# Nanobody design against a bacterial pyridoxamine 5'-phosphate oxidase N-terminal domain-containing protein

Target sequence: MAPGWAWIEKELWCATYEATDKVAQLRKVPYAEYCFCNKDGLHVRIAGGCTISSDNADKLRLYEANAGLKDHIDDPALPEYVVIRLKPESIRLMNPPDLAYQNIKPE

Starting nanobody, numbered sequentially like the target: EVQLVESGGGLVQTGDSLRLSCAASGSNVDYLPVAWFRQAPGKQRELVARVSGSGSTYYADFAKVRFTISRDTAKQTVYLQMSSLRPEDTAVYYCAVDYDFPYYWGQGTQVTVSS

Predicted structure:
């Protein structure tokens, strides 16, 4: 799970660097699925269409919403810092005892 | 895969200068942030300096005057130039690349400053 995310206006916003292979792939096929896993083995997968924002207002908003970003990014205006904005289309939950994903409507 | 190799550490005397090198290899590492951290025995690892993918630099307060971070993209190497070294600078110095927010760490290089 990548640190540097937050829920903003019913979207999942994720910080990333322009130079990564992930961004190159998203610019070609703008769809992603993020997986979050706790230590008990619960998996949450959030999938949907994405946009990549270089807008400094978006970048600052995420930077202030996630304090951990300050450990990595010194100036939220740096051009290499960009924001992936994912609109959830599906949310799936799997608890290891259930051995099955459960669909949860995005809020 | 990202690979990092630090070098340049050693035993020096108070007041000496030393240049640490971090050779980095891997896809697109030239455009990713690279940082130097240090860890003294019994203490937490602390940031010394960072150079961003675009070349902007950041320094911890203790390093602002005496240390300089730089990047040579032609050699895929990041340097930490340390001057006016003091015994309290004694630590293992780690190079780290920020590949989308997990740092990938080198093995570290020991710097020991005697009085």

All structures were computed, and every judgment of binding came from a predicted interface rather than a measurement.

## CDR3 and its flanking loops

The first mutant was S56A/F101P. In CDR2, Ser56 had grazed target Leu78, while Phe101 in CDR3 had nestled among target Pro3, Ala15, Thr16, Tyr17, Leu69, His72 and Ile73. Predicted binding was sharply reduced, and the starting design remained the incumbent. No reliable complex emerged. Proline probably could not fill this largely hydrophobic pocket, although the two changes were not separated.

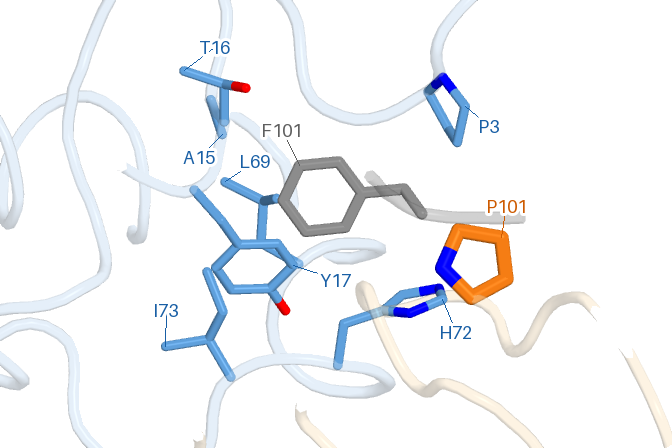
F101P overlaid on the earlier pose near target Ala15, Tyr17 and His72, with the old side chain gray, the new one orange and target residues blue. Here and below, any dashes link polar atoms that lie close in one sampled model; the text counts only contacts that most of the models share.

P102D replaced a CDR3 proline that had no consistent contact with the target. Predicted binding improved, and this mutant became the incumbent. Asp102 only brushed target His72, while the binder's Asn28, Leu32 and Gly53 each lost an interaction. These contacts did not explain the gain; a less constrained loop was one possibility.

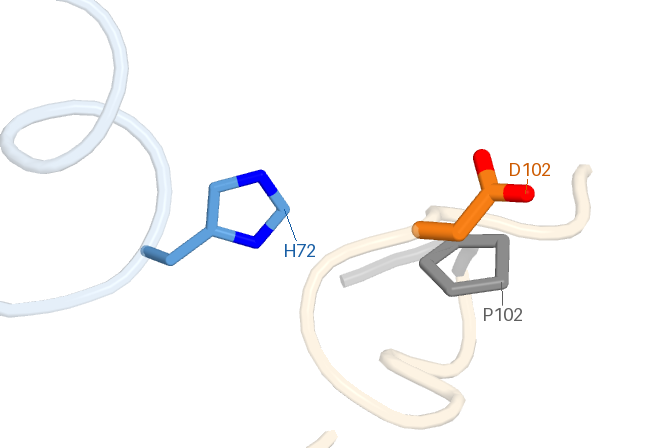
P102D beside target His72.

Next came S54R/D98Y/F101V. Ser54 in CDR2 had hydrogen-bonded to target Glu80, Asp98 in CDR3 had done so to target Tyr17 and His72, and Phe101 had occupied the pocket. The mutant underperformed badly in silico and could not be placed with confidence. With three interacting side chains replaced together, none could be singled out.

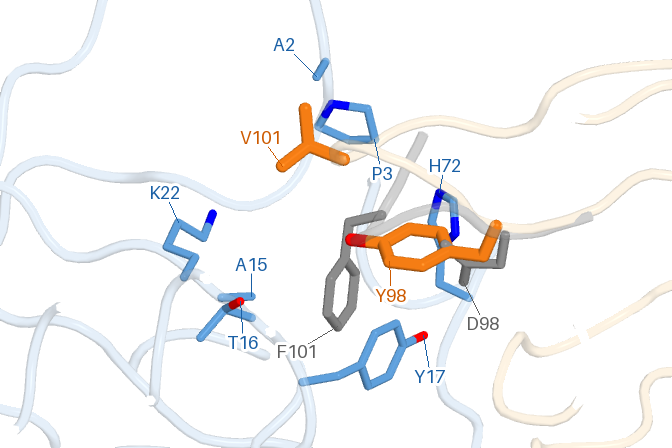
F101V and D98Y overlaid on the earlier pose near target Ala15, Tyr17 and His72.

Y31V shortened a CDR1 residue that made no lasting target contact in the incumbent. The change was predicted to be harmless, but without a gain it was not kept. Val31 also stayed clear of the target, suggesting that the aromatic ring was dispensable.

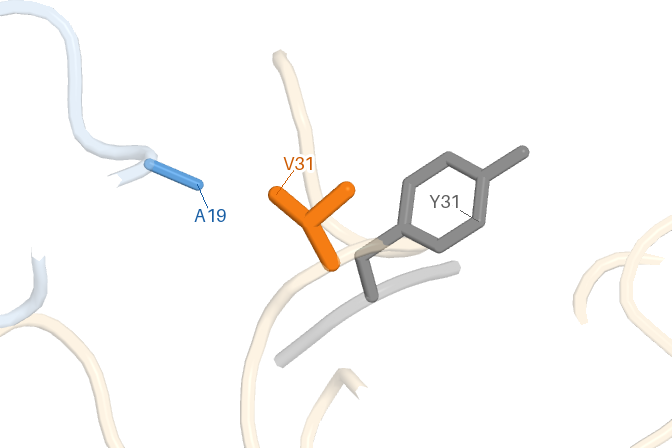
Y31V near target Ala19.

F101M put a flexible chain in place of the ring lying between the target's Ala15–Tyr17 strand and its Leu69, His72 and Ile73. Predicted binding was greatly reduced. The model found no dependable pose, so contacts offered no explanation for why methionine failed in this background.

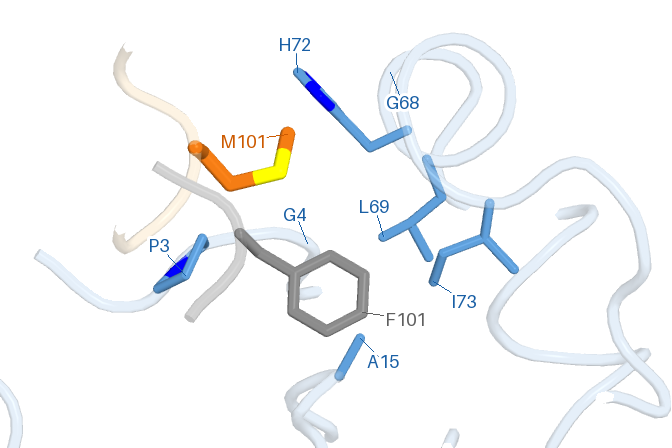
F101M near target Ala15, Leu69, His72 and Ile73.

S56Y enlarged a CDR2 serine that was not steadily touching the target. Predicted binding was essentially unchanged, and the incumbent stayed. Tyr56 reached target Leu78, but this peripheral contact apparently added little by itself.

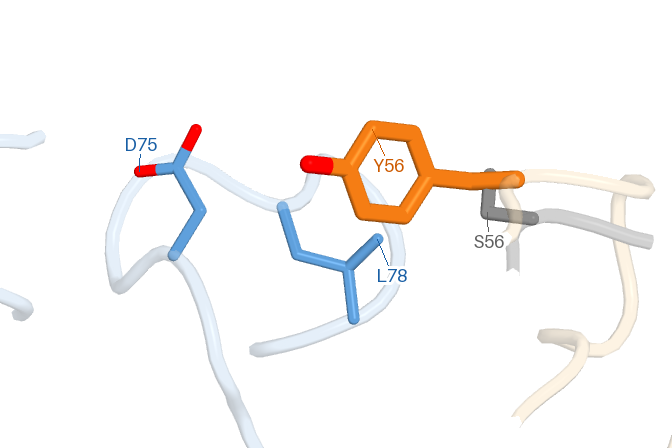
S56Y near target Asp75 and Leu78.

D100I removed a CDR3 aspartate that had formed a salt bridge with target Lys22 and hydrogen bonds with target Thr16 and the Tyr17 backbone. The change was predicted to be harmful. Ile100 settled against target Ala15, Thr16, Tyr17, His72 and Ile73, and the pose shifted. Binder Arg50 lost its salt bridge to target Asp74, and binder Glu1 approached the like-charged target Asp21. The new hydrophobic packing seemed a poor trade for polar bonds that had helped position the loop.

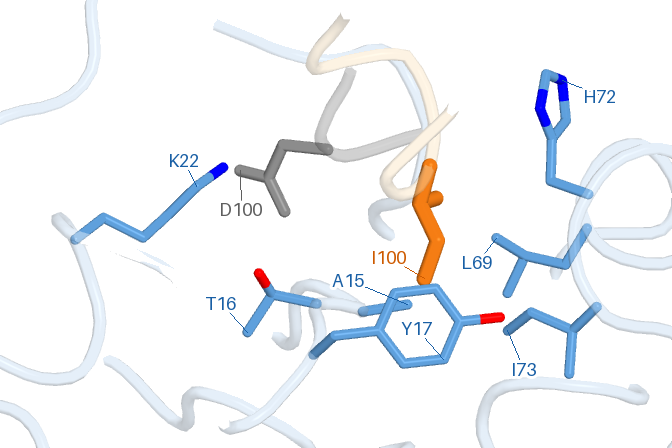
D100I among target Thr16, Tyr17, Lys22 and His72.

## The central pocket and its rim

Y31V/S52T/F101M altered all three CDRs. Tyr31 had lacked a stable contact, Ser52 had hydrogen-bonded to target Glu80, and Phe101 had filled the pocket. This combination outperformed the incumbent in silico and replaced it.

Val31 now lay against target Ala19 and Thr20, and binder Asn28 engaged target Thr20 and Asp21. Thr52 kept the Glu80 bond and added packing on target Leu78. Met101 contacted target Gly4, Ala15, Tyr17, Leu69, His72 and Ile73, with its backbone hydrogen-bonded to His72. Since Y31V alone had been neutral and F101M alone very damaging, the changes appeared to depend on one another, though S52T was never tested singly.

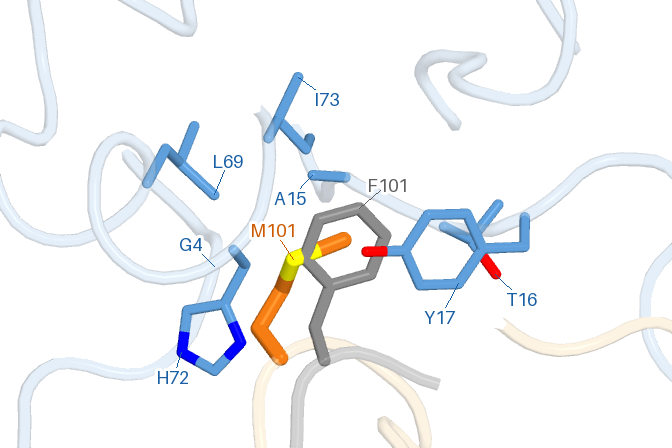
F101M among target Gly4, Ala15, Tyr17, Leu69, His72 and Ile73.

In P33E/Y58E/Y103L, each replaced residue had touched the target. Pro33 in CDR1 had rested on target Tyr17, Tyr58 in CDR2 on target Asp74, and Tyr103 in CDR3 on target His72, while also bonding to the target's Asp71 backbone. Predicted binding fell steeply, leaving no trustworthy pose. Adding glutamates near an acidic surface and removing the Tyr103 hydroxyl were both plausible causes.

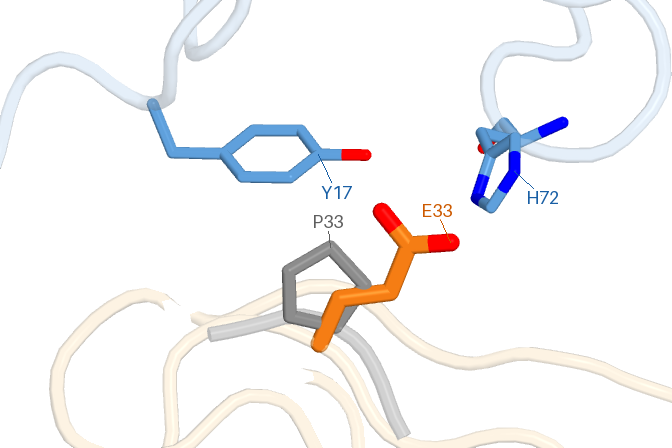
P33E overlaid on the earlier pose beside target Tyr17 and His72.

N28S/S56M/Y58N followed. Asn28 in CDR1 had packed against target Thr20 and Asp21 and bonded to the latter's backbone; Ser56 had skimmed target Leu78, and Tyr58 had leaned on target Asp74. The mutant underperformed in silico. Met56 met Leu78 and Asn58 hydrogen-bonded to Asp74, but Ser28 disengaged, and binder Val31 and Leu32 lost packing. A looser CDR1 may have outweighed the new CDR2 contacts.

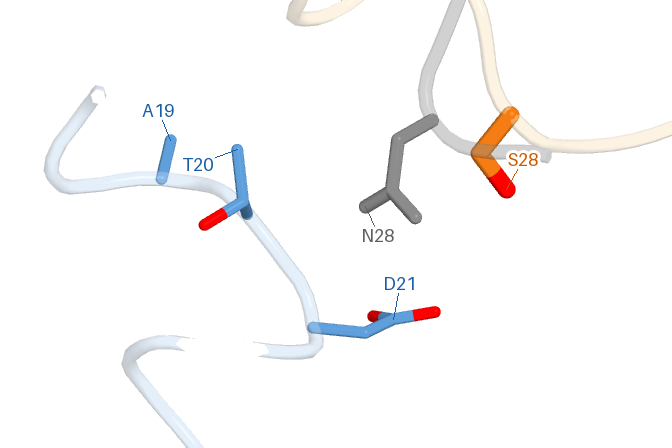
N28S near target Ala19, Thr20 and Asp21.

V31G/S56R/M101F changed the valine on target Ala19 and Thr20, the serine at the edge of target Leu78 and the methionine in the pocket. Together they were predicted to be harmful. Arg56 reached target Pro79 and Phe101 refilled the pocket, but Gly31 made no steady contact and binder Asn28 let go of target Thr20 and Asp21. CDR1 had again loosened, although the pocket change could also have contributed.

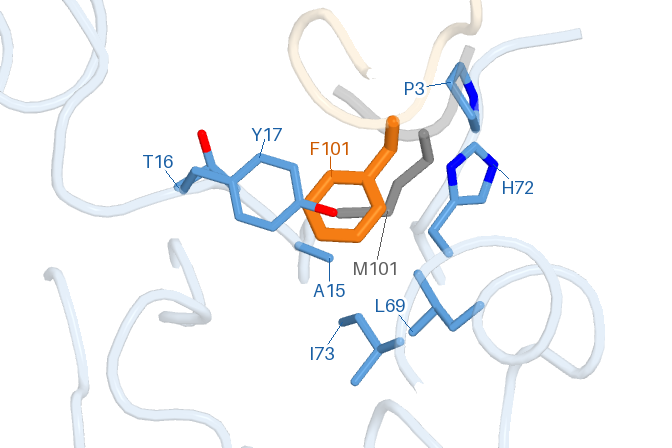
M101F among target Ala15, Tyr17, Leu69 and His72.

## Around target Asp74, His72 and Glu80

Y58R replaced the ring resting on target Asp74 with a positively charged side chain. Predicted binding was reduced. Arg58 touched Asp74 without forming a salt bridge, and binder Val31, Thr52 and Ser54 each lost an interaction. The flat ring may have seated CDR2 better than a flexible chain could.

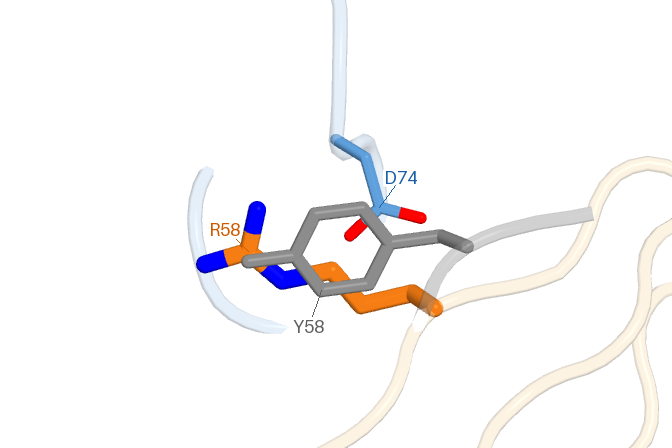
Y58R beside target Asp74.

D98N exchanged carboxylate for amide at the residue hydrogen-bonded to target Tyr17 and His72. The change was predicted to be severely harmful, and no convincing complex formed. Asparagine is nearly the same size as aspartate, so the site probably needed the negative charge or two oxygens able to accept hydrogen bonds.

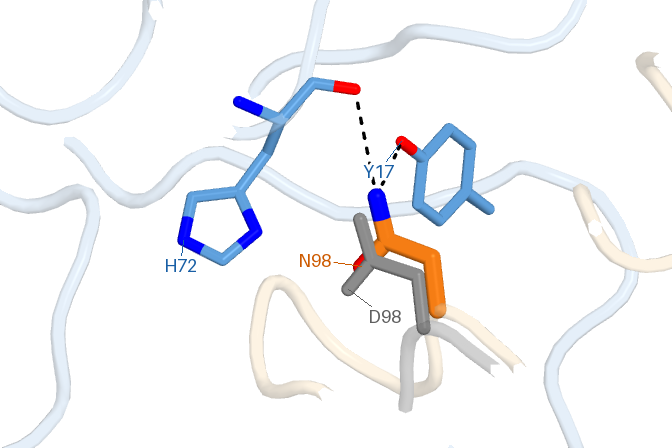
D98N near target Tyr17 and His72.

G53L added a side chain to a CDR2 glycine that lay just within reach of target Glu80. This mutant underperformed by a wide margin in silico. Leu53 found no stable partner, binder Thr52 left target Leu78, and the Ser54 backbone lost its bond to Glu80. Binder Leu32 also came off target Tyr17. Glycine likely allowed a turn or close approach that leucine could not.

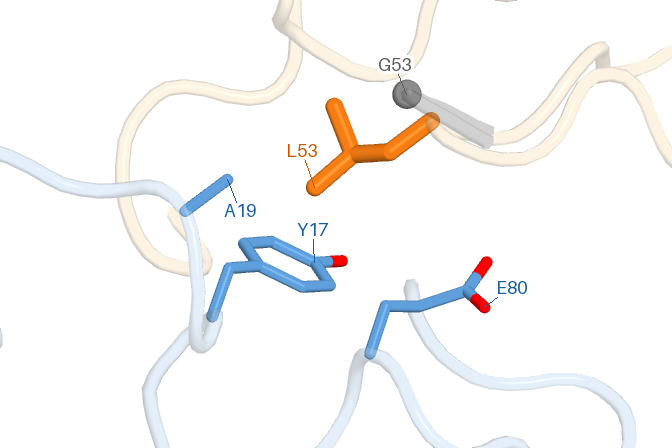
G53L near target Tyr17, Ala19 and Glu80.

M101F on its own restored the original ring where methionine had spanned the pocket from target Gly4 to Ile73. Predicted binding was reduced. Phe101 kept most of the packing and the backbone bond to target His72, but touched target Thr16 instead of Gly4. This isolated an advantage for methionine alongside Val31 and Thr52, the reverse of the earlier result without them. The best fit apparently depended on how the other loops sat.

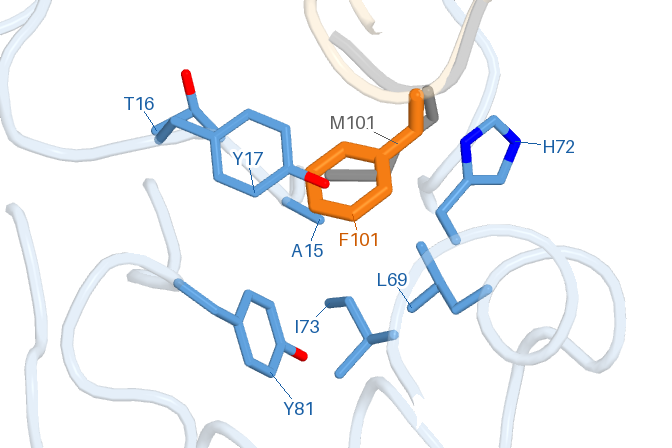
M101F among target Ala15, Thr16, Tyr17, His72 and Ile73.

## CDR2 and the target's Leu78–Glu80 loop

S54K replaced a serine that had held target Glu80 through both side chain and backbone. Predicted binding dropped drastically, and the pose became uncertain. A positive charge near the glutamate was evidently not enough, perhaps because lysine could not replace the short hydroxyl bond.

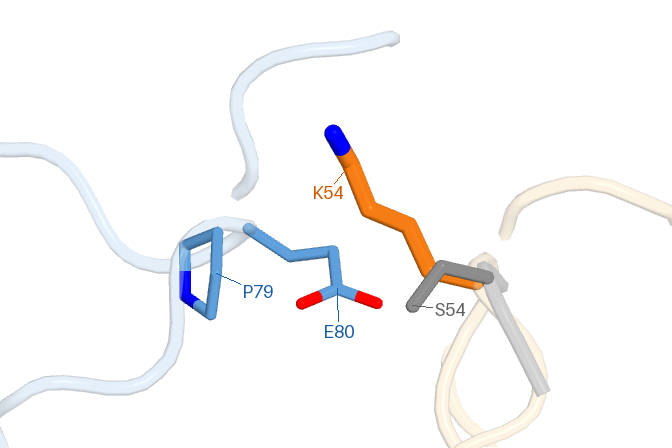
S54K overlaid on the earlier pose beside target Pro79 and Glu80.

S54R/D98Y/Y103S altered that same Glu80-binding serine, the aspartate bonded to target Tyr17 and His72, and the tyrosine on target Asp71 and His72. The combination was predicted to be very harmful. The pose shifted: Tyr98 moved onto target Pro3, Gly4 and Ala15, binder Met101 lost Gly4 and Ala15, and Ser103 barely reached the target. Arg54 lay against target Pro79 and Glu80. Given the D98N result, losing Asp98 was the leading suspect, though it was not isolated here.

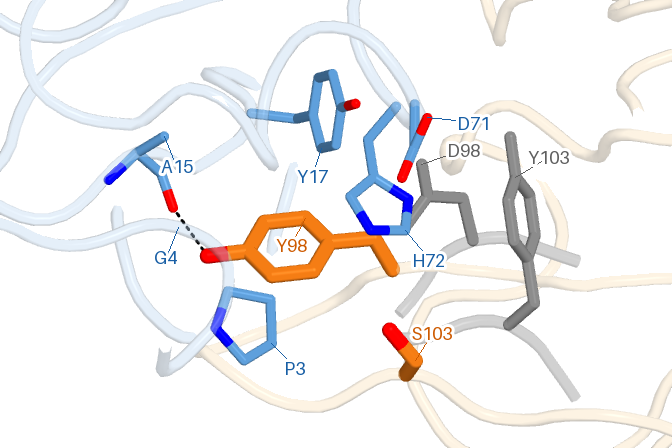
D98Y and Y103S near target Pro3, Ala15, Tyr17 and His72.

S54R/S56Y enlarged two CDR2 serines, one bonded to target Glu80 and the other barely meeting target Leu78. Predicted binding improved, and the mutant took over as incumbent. Arg54 formed a salt bridge with target Glu18, packed on target Pro79 and Glu80, and retained the backbone bond to Glu80. Tyr56 covered target Leu78, Pro79 and Glu80. The pair probably made up for the lost hydroxyl with broader packing and a new ion pair. Neither change had been tested alone in this background, but both earlier Arg54 mutants had lacked Asp98, which may have masked any benefit.

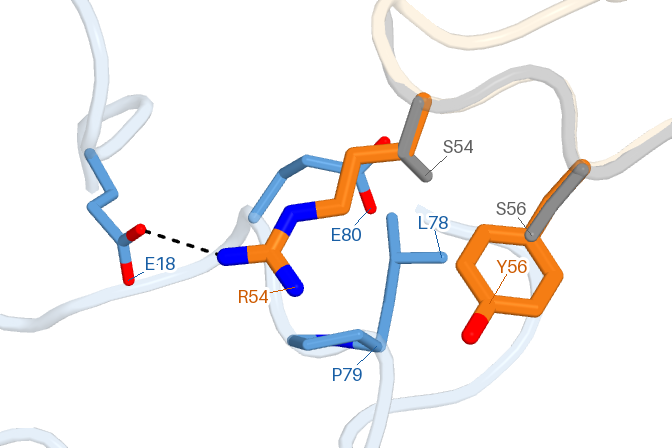
S54R and S56Y with target Glu18, Leu78, Pro79 and Glu80.

## What the target wants

The best design carried Y31V/S52T/S54R/S56Y/F101M/P102D. It far outperformed the start in silico, with a confidently predicted interface.

Final sequence: EVQLVESGGGLVQTGDSLRLSCAASGSNVDVLPVAWFRQAPGKQRELVARVTGRGYTYYADFAKVRFTISRDTAKQTVYLQMSSLRPEDTAVYYCAVDYDMDYYWGQGTQVTVSS

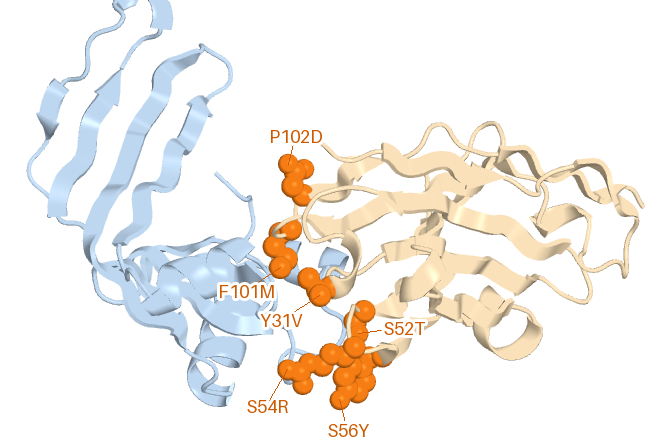
The final complex, with the target pale blue, the binder pale orange and side chains that differ from the start shown as orange spheres.

The predictions favored a hydrophobic side chain at binder position 101, in the pocket lined by target Ala15, Tyr17, Leu69, His72 and Ile73. Methionine was preferred with Val31 and Thr52, and phenylalanine without them. Around it, they favored Asp98 for target Tyr17 and His72, Asp100 for target Thr16 and Lys22, and aspartate over proline at 102. Tyr103 and Arg50 held the target's Asp71–Asp74 stretch, although neither was tested alone.

In CDR2, the favored arrangement was glycine at 53, Thr52 bonded to target Glu80, Arg54 paired with target Glu18, Tyr56 over the target's Leu78–Glu80 loop and Tyr58 against target Asp74. In CDR1, it was Asn28 and Val31 along target Ala19–Asp21, with Leu32 and Pro33 on target Tyr17.

The predictions argued against neutralizing Asp98, making position 100 hydrophobic, adding bulk at 53 or loosening CDR1. Positive charge placed near an acidic residue was not sufficient, as Lys54 and Arg58 showed. Both combinations that improved predicted binding included changes that had looked neutral or harmful in other backgrounds, so such changes merited retesting once their neighbors had changed.